User: Which surface of this secreted protein does the antibody Fv cover?

Target sequence: MTLPIGSYVVEIRTGRVGTLMGREGPYVQIRPLGGGREWDVEPDGVREATSAERLSAATAHVNARSRGEVP

Starting design: VH: EVQLQQSGAELVKAGASVKLSCPASGLSPDMILSHWVKQRPEQGLEWIGRINTLSDATKFDPKFQGKATITADTSSNTAYLQLSSLTSEDTAVYYCARLYNGALAYWGQGTTLTVSS VL: DIQMTQSSSSFSVSLGDRVTITCKATEDIRKYLAWYQQKPGSAPRLLISGASTLQTGVPSRFSGSGSGKDYTLSITSLQTEDVATYYCQQDAKRPWTFGGGTKLEIK

Predicted complex (target, then binder):
Amino acid sequence: MTLPIGSYVVEIRTGRVGTLMGREGPYVQIRPLGGGREWDVEPDGVREATSAERLSAATAHVNARSRGEVP
Amino acid sequence: EVQLQQSGAELVKAGASVKLSCPASGLSPDMILSHWVKQRPEQGLEWIGRINTLSDATKFDPKFQGKATITADTSSNTAYLQLSSLTSEDTAVYYCARLYNGALAYWGQGTTLTVSS
Amino acid sequence: DIQMTQSSSSFSVSLGDRVTITCKATEDIRKYLAWYQQKPGSAPRLLISGASTLQTGVPSRFSGSGSGKDYTLSITSLQTEDVATYYCQQDAKRPWTFGGGTKLEIK
């Protein structure tokens, strides 16, 4: 199954949530929530984020921004 | 219909810089990786690099680090290739292309760059 | 970097021939390979992706195969419009690299 660009995904090894930005060769590119440098993950190392994971990650980013920890 | 309409031929003096453009139309949301490829007369194809037009992230063949700069304007669906400190080795046809389903499925018509002394 | 070698720079061919063009990589590229056709004065045209996936609009007389380091493009029943230069390209490892090309010429 091919997820569309912009989907929320989780890197399985690290639990890190991000957005799918592209596919290139054997890799997908994931962008951290709130922006920043993309990183490469092989497709088997990534899965679609659940609704709970998306909410939890979005809430954590908003809270960090309110405290001035991220932009 | 996907179309990449590259800017017209350029004649530029050695030592100068040039900026080539590749406005695109008809793109689907998955066609965000814009590539540039060089072809010198009677020579093969060389990958220069690419830009992710949503994130502005770039990757280059190391041979073009410092020679080429790739930028994009997402609002106009246009990718740009800038070449600096031009020499006769830069005389070539430059193609832009868009990645789709794992390969360079859509190509511009090419822009011929001639570097004069 | 992964280098791509097309051992023949040109073939003299006749209409109706079966033509096989080879491409060898310096490392295993796990079928991350594409084939392009280019005619003089025109941009390359994608024929095959993923070593064997034929692109929409490409005639079924074209096929691709291979694994590991060794890949082939085959054209059955060669037509006049197939006279062109053919390039392989790997996308397994950056930087992406092309083979040197194989030009088909009519005898």

Reply: It covers the target's strand from M21 to E24, the G25–P26 turn, and nearby I5, E38 and D40. Target E24 sits among heavy-chain R50 and light-chain R94 and W96. Numbering runs sequentially along each chain. All structures and outcomes here are computed predictions, not assay measurements.

User: Heavy-chain S55 hydrogen-bonds to target E38, and light-chain Y32 rests on target G25 and P26. Do heavy-chain S55Y and light-chain Y32E together make a better or a worse binder?

Reply: A worse binder, by prediction, with no reliable pose. Tyrosine may crowd the serine's site, and glutamate offers the turn no flat face, but the two effects cannot be separated.

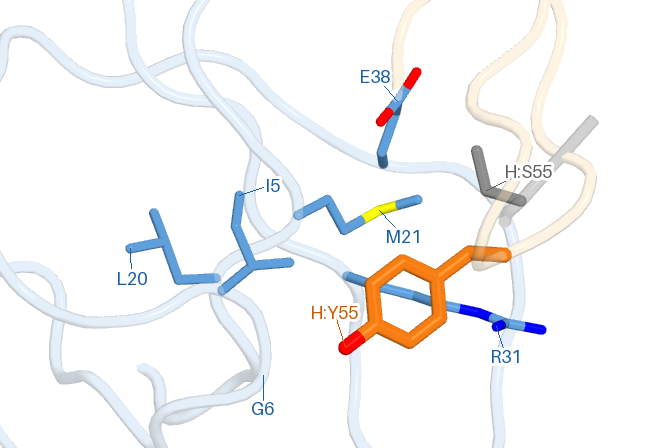
Heavy-chain S55Y near target M21, R31 and E38, with the old side chain gray, the new one orange and target residues blue. The close-ups each come from a single predicted structure, whose polar contacts are dashed; only those that persist from model to model count as bonds in the text.

User: How does light-chain Y32D alone, at that same contact with the turn, rank against the best design so far?

Reply: Below it in predicted binding, and the pose is uncertain. Glycine and proline offer a small charged side chain little, so losing the ring probably costs useful packing.

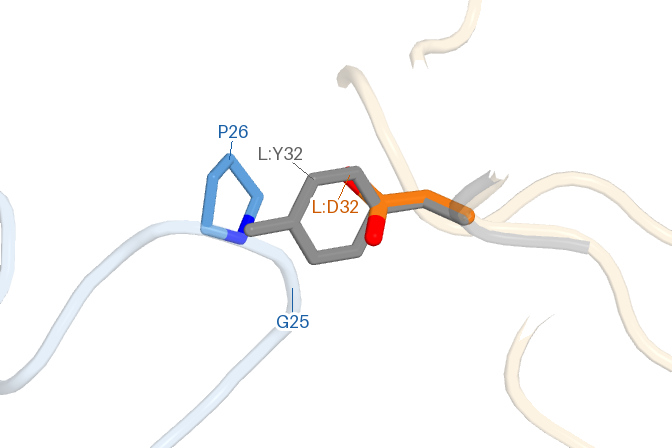
Light-chain Y32D laid onto the earlier design's pose, beside target G25 and P26.

User: Light-chain R30 grazes target P26 and E42. Would binding suffer with light-chain R30K plus heavy-chain S55N, at the hydrogen bond to target E38?

Reply: Yes, it is predicted to suffer, and no dependable pose emerges. Both substitutions are mild, but either could upset the local geometry.

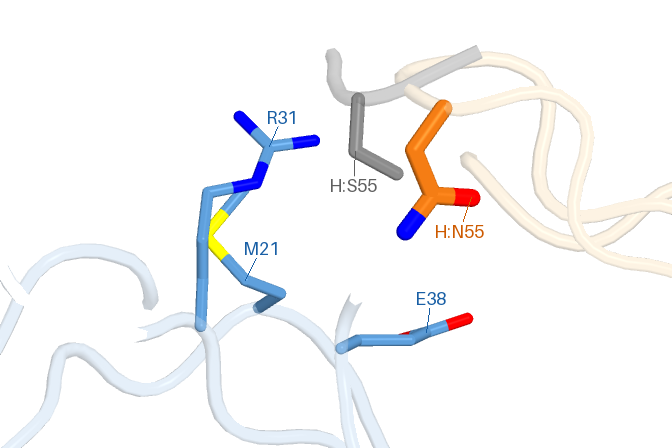
Heavy-chain S55N near target M21, R31 and E38.

User: Heavy-chain R50 forms a salt bridge with target E24. Should I expect R50K to leave binding intact or change it?

Reply: Change it for the worse, in the model, leaving the pose unsettled. Lysine keeps the charge, so arginine's reach and its flat, hydrogen-bonding tip probably matter too.

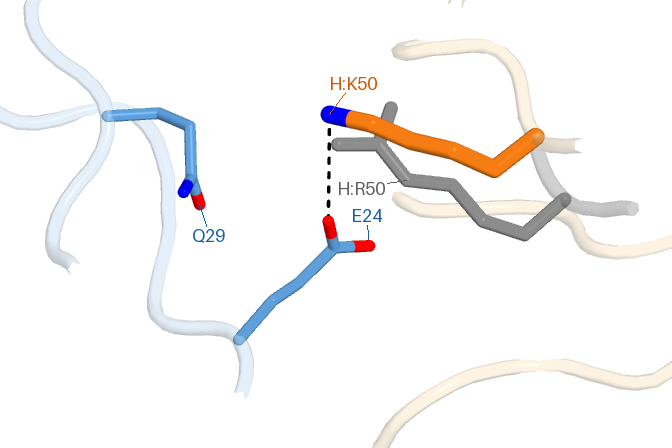
Heavy-chain R50K near target E24 and Q29.

User: Heavy-chain A57 just brushes target E38. Is the binder better or worse with heavy-chain A57G and light-chain Y32T, which replaces the ring on the turn?

Reply: Worse, as computed, without a trustworthy pose. Threonine may cover too little of the turn, though glycine could also loosen the heavy-chain loop.

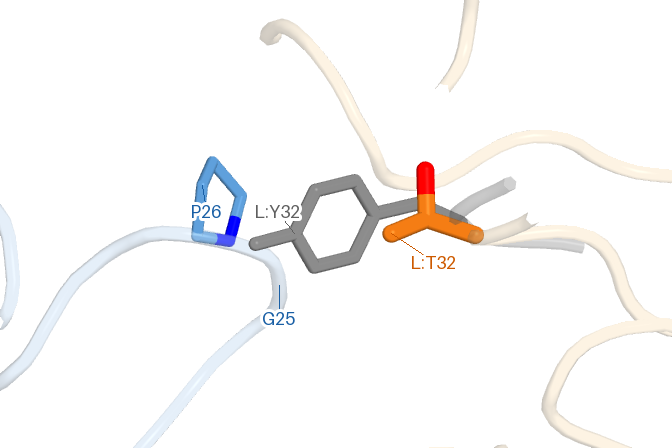
Light-chain Y32T beside target G25 and P26.

User: Where does light-chain Y32K rank, with a positive charge in place of the ring against target G25 and P26?

Reply: Below the best design so far in predicted binding, again with an uncertain pose. Both charges fare poorly here, which suggests that the turn prefers a ring to pack against.

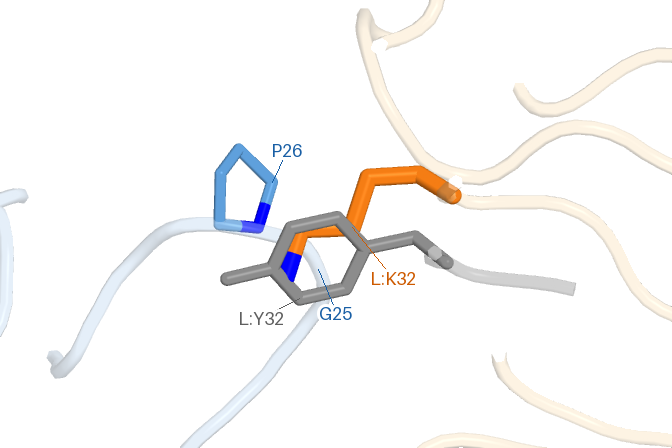
Light-chain Y32K beside target G25 and P26.

User: Heavy-chain L99 skims target R23, and light-chain W96 lies against target E24. Would binding suffer with heavy-chain L99G and light-chain W96F?

Reply: No, it is expected to hold steady, and the starting design stays. Light-chain F96 still packs on target E24, while heavy-chain G99 makes no lasting contact. A smaller ring seems sufficient, and the leucine apparently adds little.

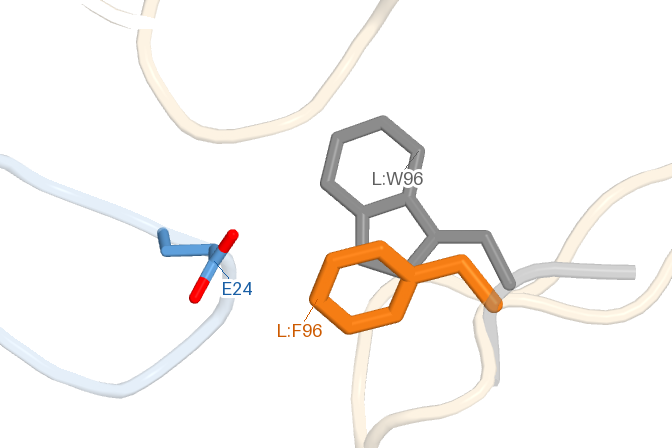
Light-chain W96F beside target E24.

User: Heavy-chain L54 packs against target M21. Does L54F leave binding intact or change it?

Reply: It changes predicted binding for the better, and this becomes the best design so far. The phenylalanine reaches target I5 and G6 as well as M21, and heavy-chain S55 now packs on M21 too. The broader ring probably covers more of this nonpolar patch.

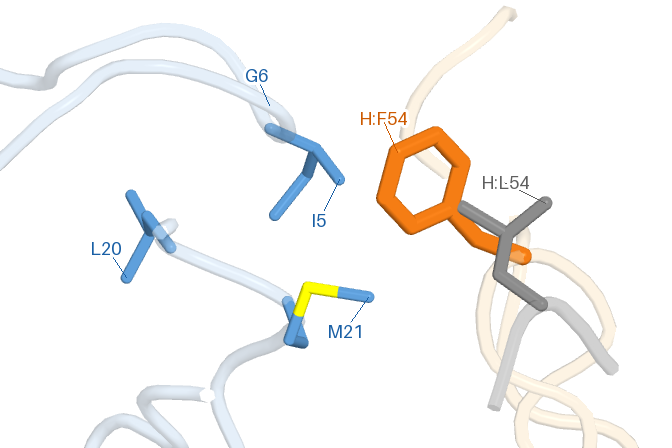
Heavy-chain L54F near target I5, G6, L20 and M21.

User: Heavy-chain L33 lightly touches target R23 and E24, while light-chain R94 forms salt bridges with target E24 and D40. Do heavy-chain L33R and light-chain R94Q give a better or a worse binder?

Reply: A far worse one, by prediction, with no reliable pose. Glutamine cannot form those salt bridges, and the new arginine may be repelled by target R23. Either could be responsible.

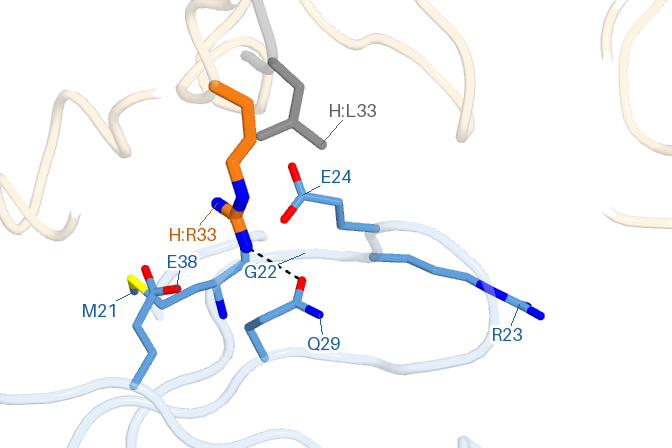
Heavy-chain L33R near target M21, G22, R23, E24, Q29 and E38.

User: Heavy-chain L99 now lies against target E24, and light-chain A92 grazes target P26 and Y27. How does heavy-chain L99Y with light-chain A92S rank?

Reply: Above the best design so far in predicted binding, so both carry forward. The tyrosine keeps the packing on target E24 and adds a hydrogen bond to the backbone of G25, while the serine remains peripheral. That bond is a plausible reason, but this round does not isolate it.

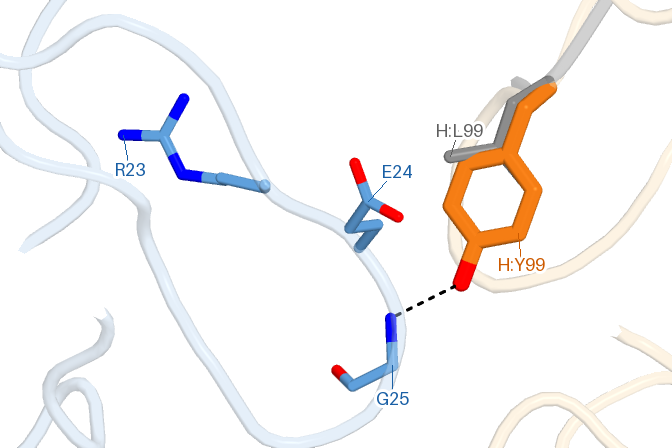
Heavy-chain L99Y near target R23, E24 and G25.

User: Heavy-chain N52 hydrogen-bonds to the backbone of target M21, and light-chain Y32 still covers the turn. Would binding suffer with heavy-chain N52V and light-chain Y32H?

Reply: Yes, modelled binding suffers. The histidine keeps the contacts with the turn, but the valine loses the hydrogen bond and packs on target E38. The pose shifts, and despite some new contacts with target M21 and E24, heavy-chain F54 comes off I5, G6 and M21. The backbone bond may help hold that ring in place, though the histidine could contribute to the loss.

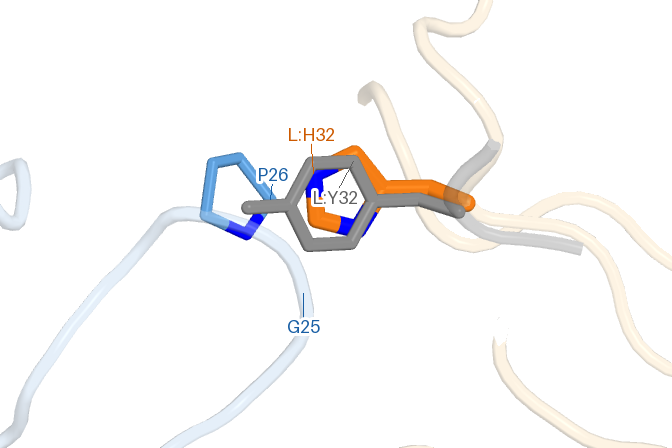
Light-chain Y32H beside target G25 and P26, with the old binder laid onto the new pose.

User: Heavy-chain L33 now packs on target E24, the salt-bridge partner of heavy-chain R50. Does heavy-chain L33F/R50F leave binding intact or change it?

Reply: The predicted change is much for the worse, with no dependable pose. Losing the salt bridge is a likely cause, given how lysine fares there, but two new rings might also crowd each other.

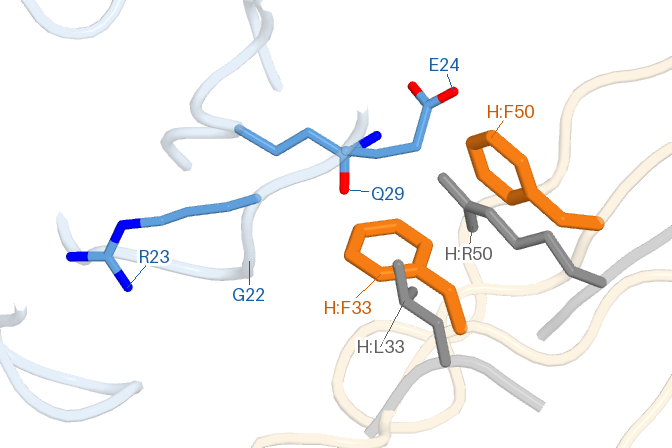
Heavy-chain L33F/R50F near target G22, R23, E24 and Q29.

User: Heavy-chain D30 only brushes target I5 and R23. Does D30E make a better or a worse binder?

Reply: Neither; predicted binding stays comparable, so D30 remains. The longer side chain does form a salt bridge with target R23, but at the rim of the interface, water may compete away the benefit.

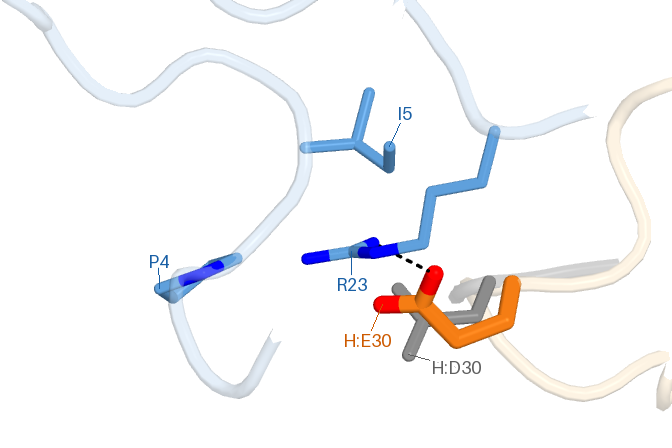
Heavy-chain D30E near target P4, I5 and R23.

User: Heavy-chain Y99 contacts target E24 and the G25 backbone, and light-chain D91 packs on G25. How does heavy-chain Y99N with light-chain D91E rank?

Reply: Below the best design so far, as computed. The asparagine has no lasting contact, and the glutamate only skims target G25 and P26. Heavy-chain R50 gains packing on target E24, but heavy-chain F54 leaves target G6 and light-chain R30 leaves target P26. The pair probably loosens the fit around the turn.

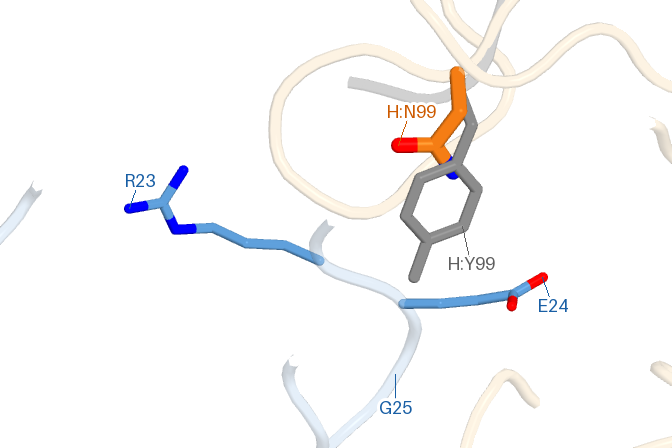
Heavy-chain Y99N near target R23, E24 and G25.

User: With heavy-chain L33 on target E24 and light-chain D91 on target G25, would binding suffer from heavy-chain L33F plus light-chain D91Y?

Reply: No, it is predicted to improve, and both carry forward. The phenylalanine spans target G22, R23 and E24. The tyrosine packs on target G25, which light-chain Y32 gives up. Heavy-chain H35 gains a hydrogen bond and heavy-chain R50 gains packing, both with target E24, while heavy-chain A57 settles on target E38.

Flat rings plausibly suit this glycine-rich stretch, and removing an acid near target E24 may help, but neither substitution can claim the credit alone. The result also points toward heavy-chain R50F as the problem in the earlier pairing.

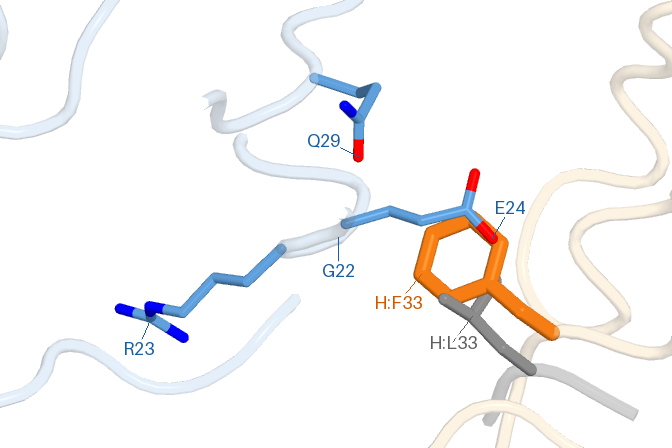
Heavy-chain L33F near target G22, R23, E24 and Q29.

User: Heavy-chain F33 covers target G22 to E24, and light-chain R94 bridges target E24 and D40. Should I expect heavy-chain F33H with light-chain R94T to leave binding intact or change it?

Reply: Change it for the worse, by prediction. The histidine loses target R23, the threonine makes no lasting contact, and heavy-chain R50 loses its packing on target E24. Heavy-chain K59 moves from the like-charged target R37 to a salt bridge with D40, and light-chain Y32 regains target G25, but this apparently does not offset the losses.

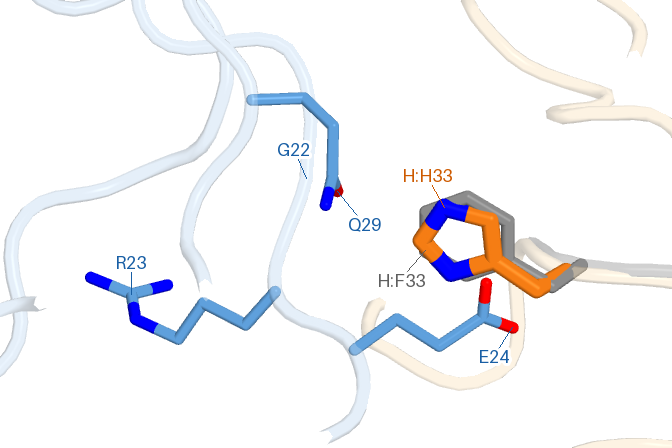
Heavy-chain F33H near target G22, R23, E24 and Q29.

User: Which design is best overall?

Reply: The one carrying heavy-chain L33F/L54F/L99Y and light-chain D91Y/A92S. Its predicted binding is far better than that of the starting design, and its modelled interface is moderately confident.

Final design: VH: EVQLQQSGAELVKAGASVKLSCPASGLSPDMIFSHWVKQRPEQGLEWIGRINTFSDATKFDPKFQGKATITADTSSNTAYLQLSSLTSEDTAVYYCARYYNGALAYWGQGTTLTVSS VL: DIQMTQSSSSFSVSLGDRVTITCKATEDIRKYLAWYQQKPGSAPRLLISGASTLQTGVPSRFSGSGSGKDYTLSITSLQTEDVATYYCQQYSKRPWTFGGGTKLEIK

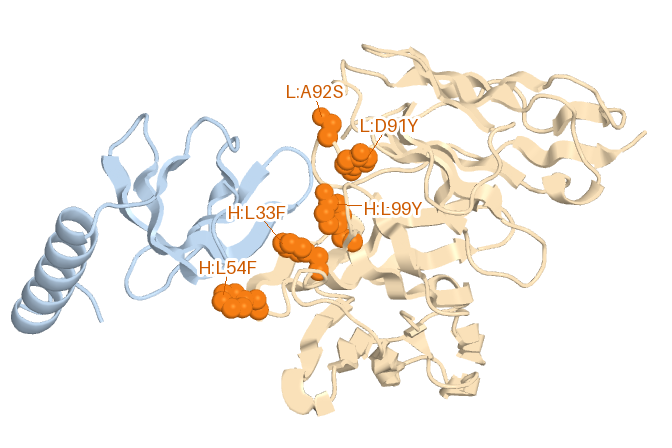
The whole final complex, with the target pale blue, the binder pale orange and the side chains that differ from the start as orange spheres.

User: What does this target want from a binder?

Reply: The predictions favor arginines at heavy-chain 50 and light-chain 94 to pair with target E24, the latter also reaching D40. Around them they favor aromatic rings: heavy-chain F33 along the target's strand, heavy-chain F54 on its I5–M21 patch, and heavy-chain Y99 with light-chain Y32 and Y91 at its turn. Light-chain 96 appears to accept tryptophan or phenylalanine. Heavy-chain N52 and S55 supply hydrogen bonds to the target's M21 backbone and E38.

They disfavor charged residues at light-chain 32 and even lysine at heavy-chain 50. Replacing heavy-chain N52, heavy-chain S55 or light-chain R94 also looks risky, although that evidence comes only from paired substitutions. An extra salt bridge to target R23 at the rim brings no clear predicted gain.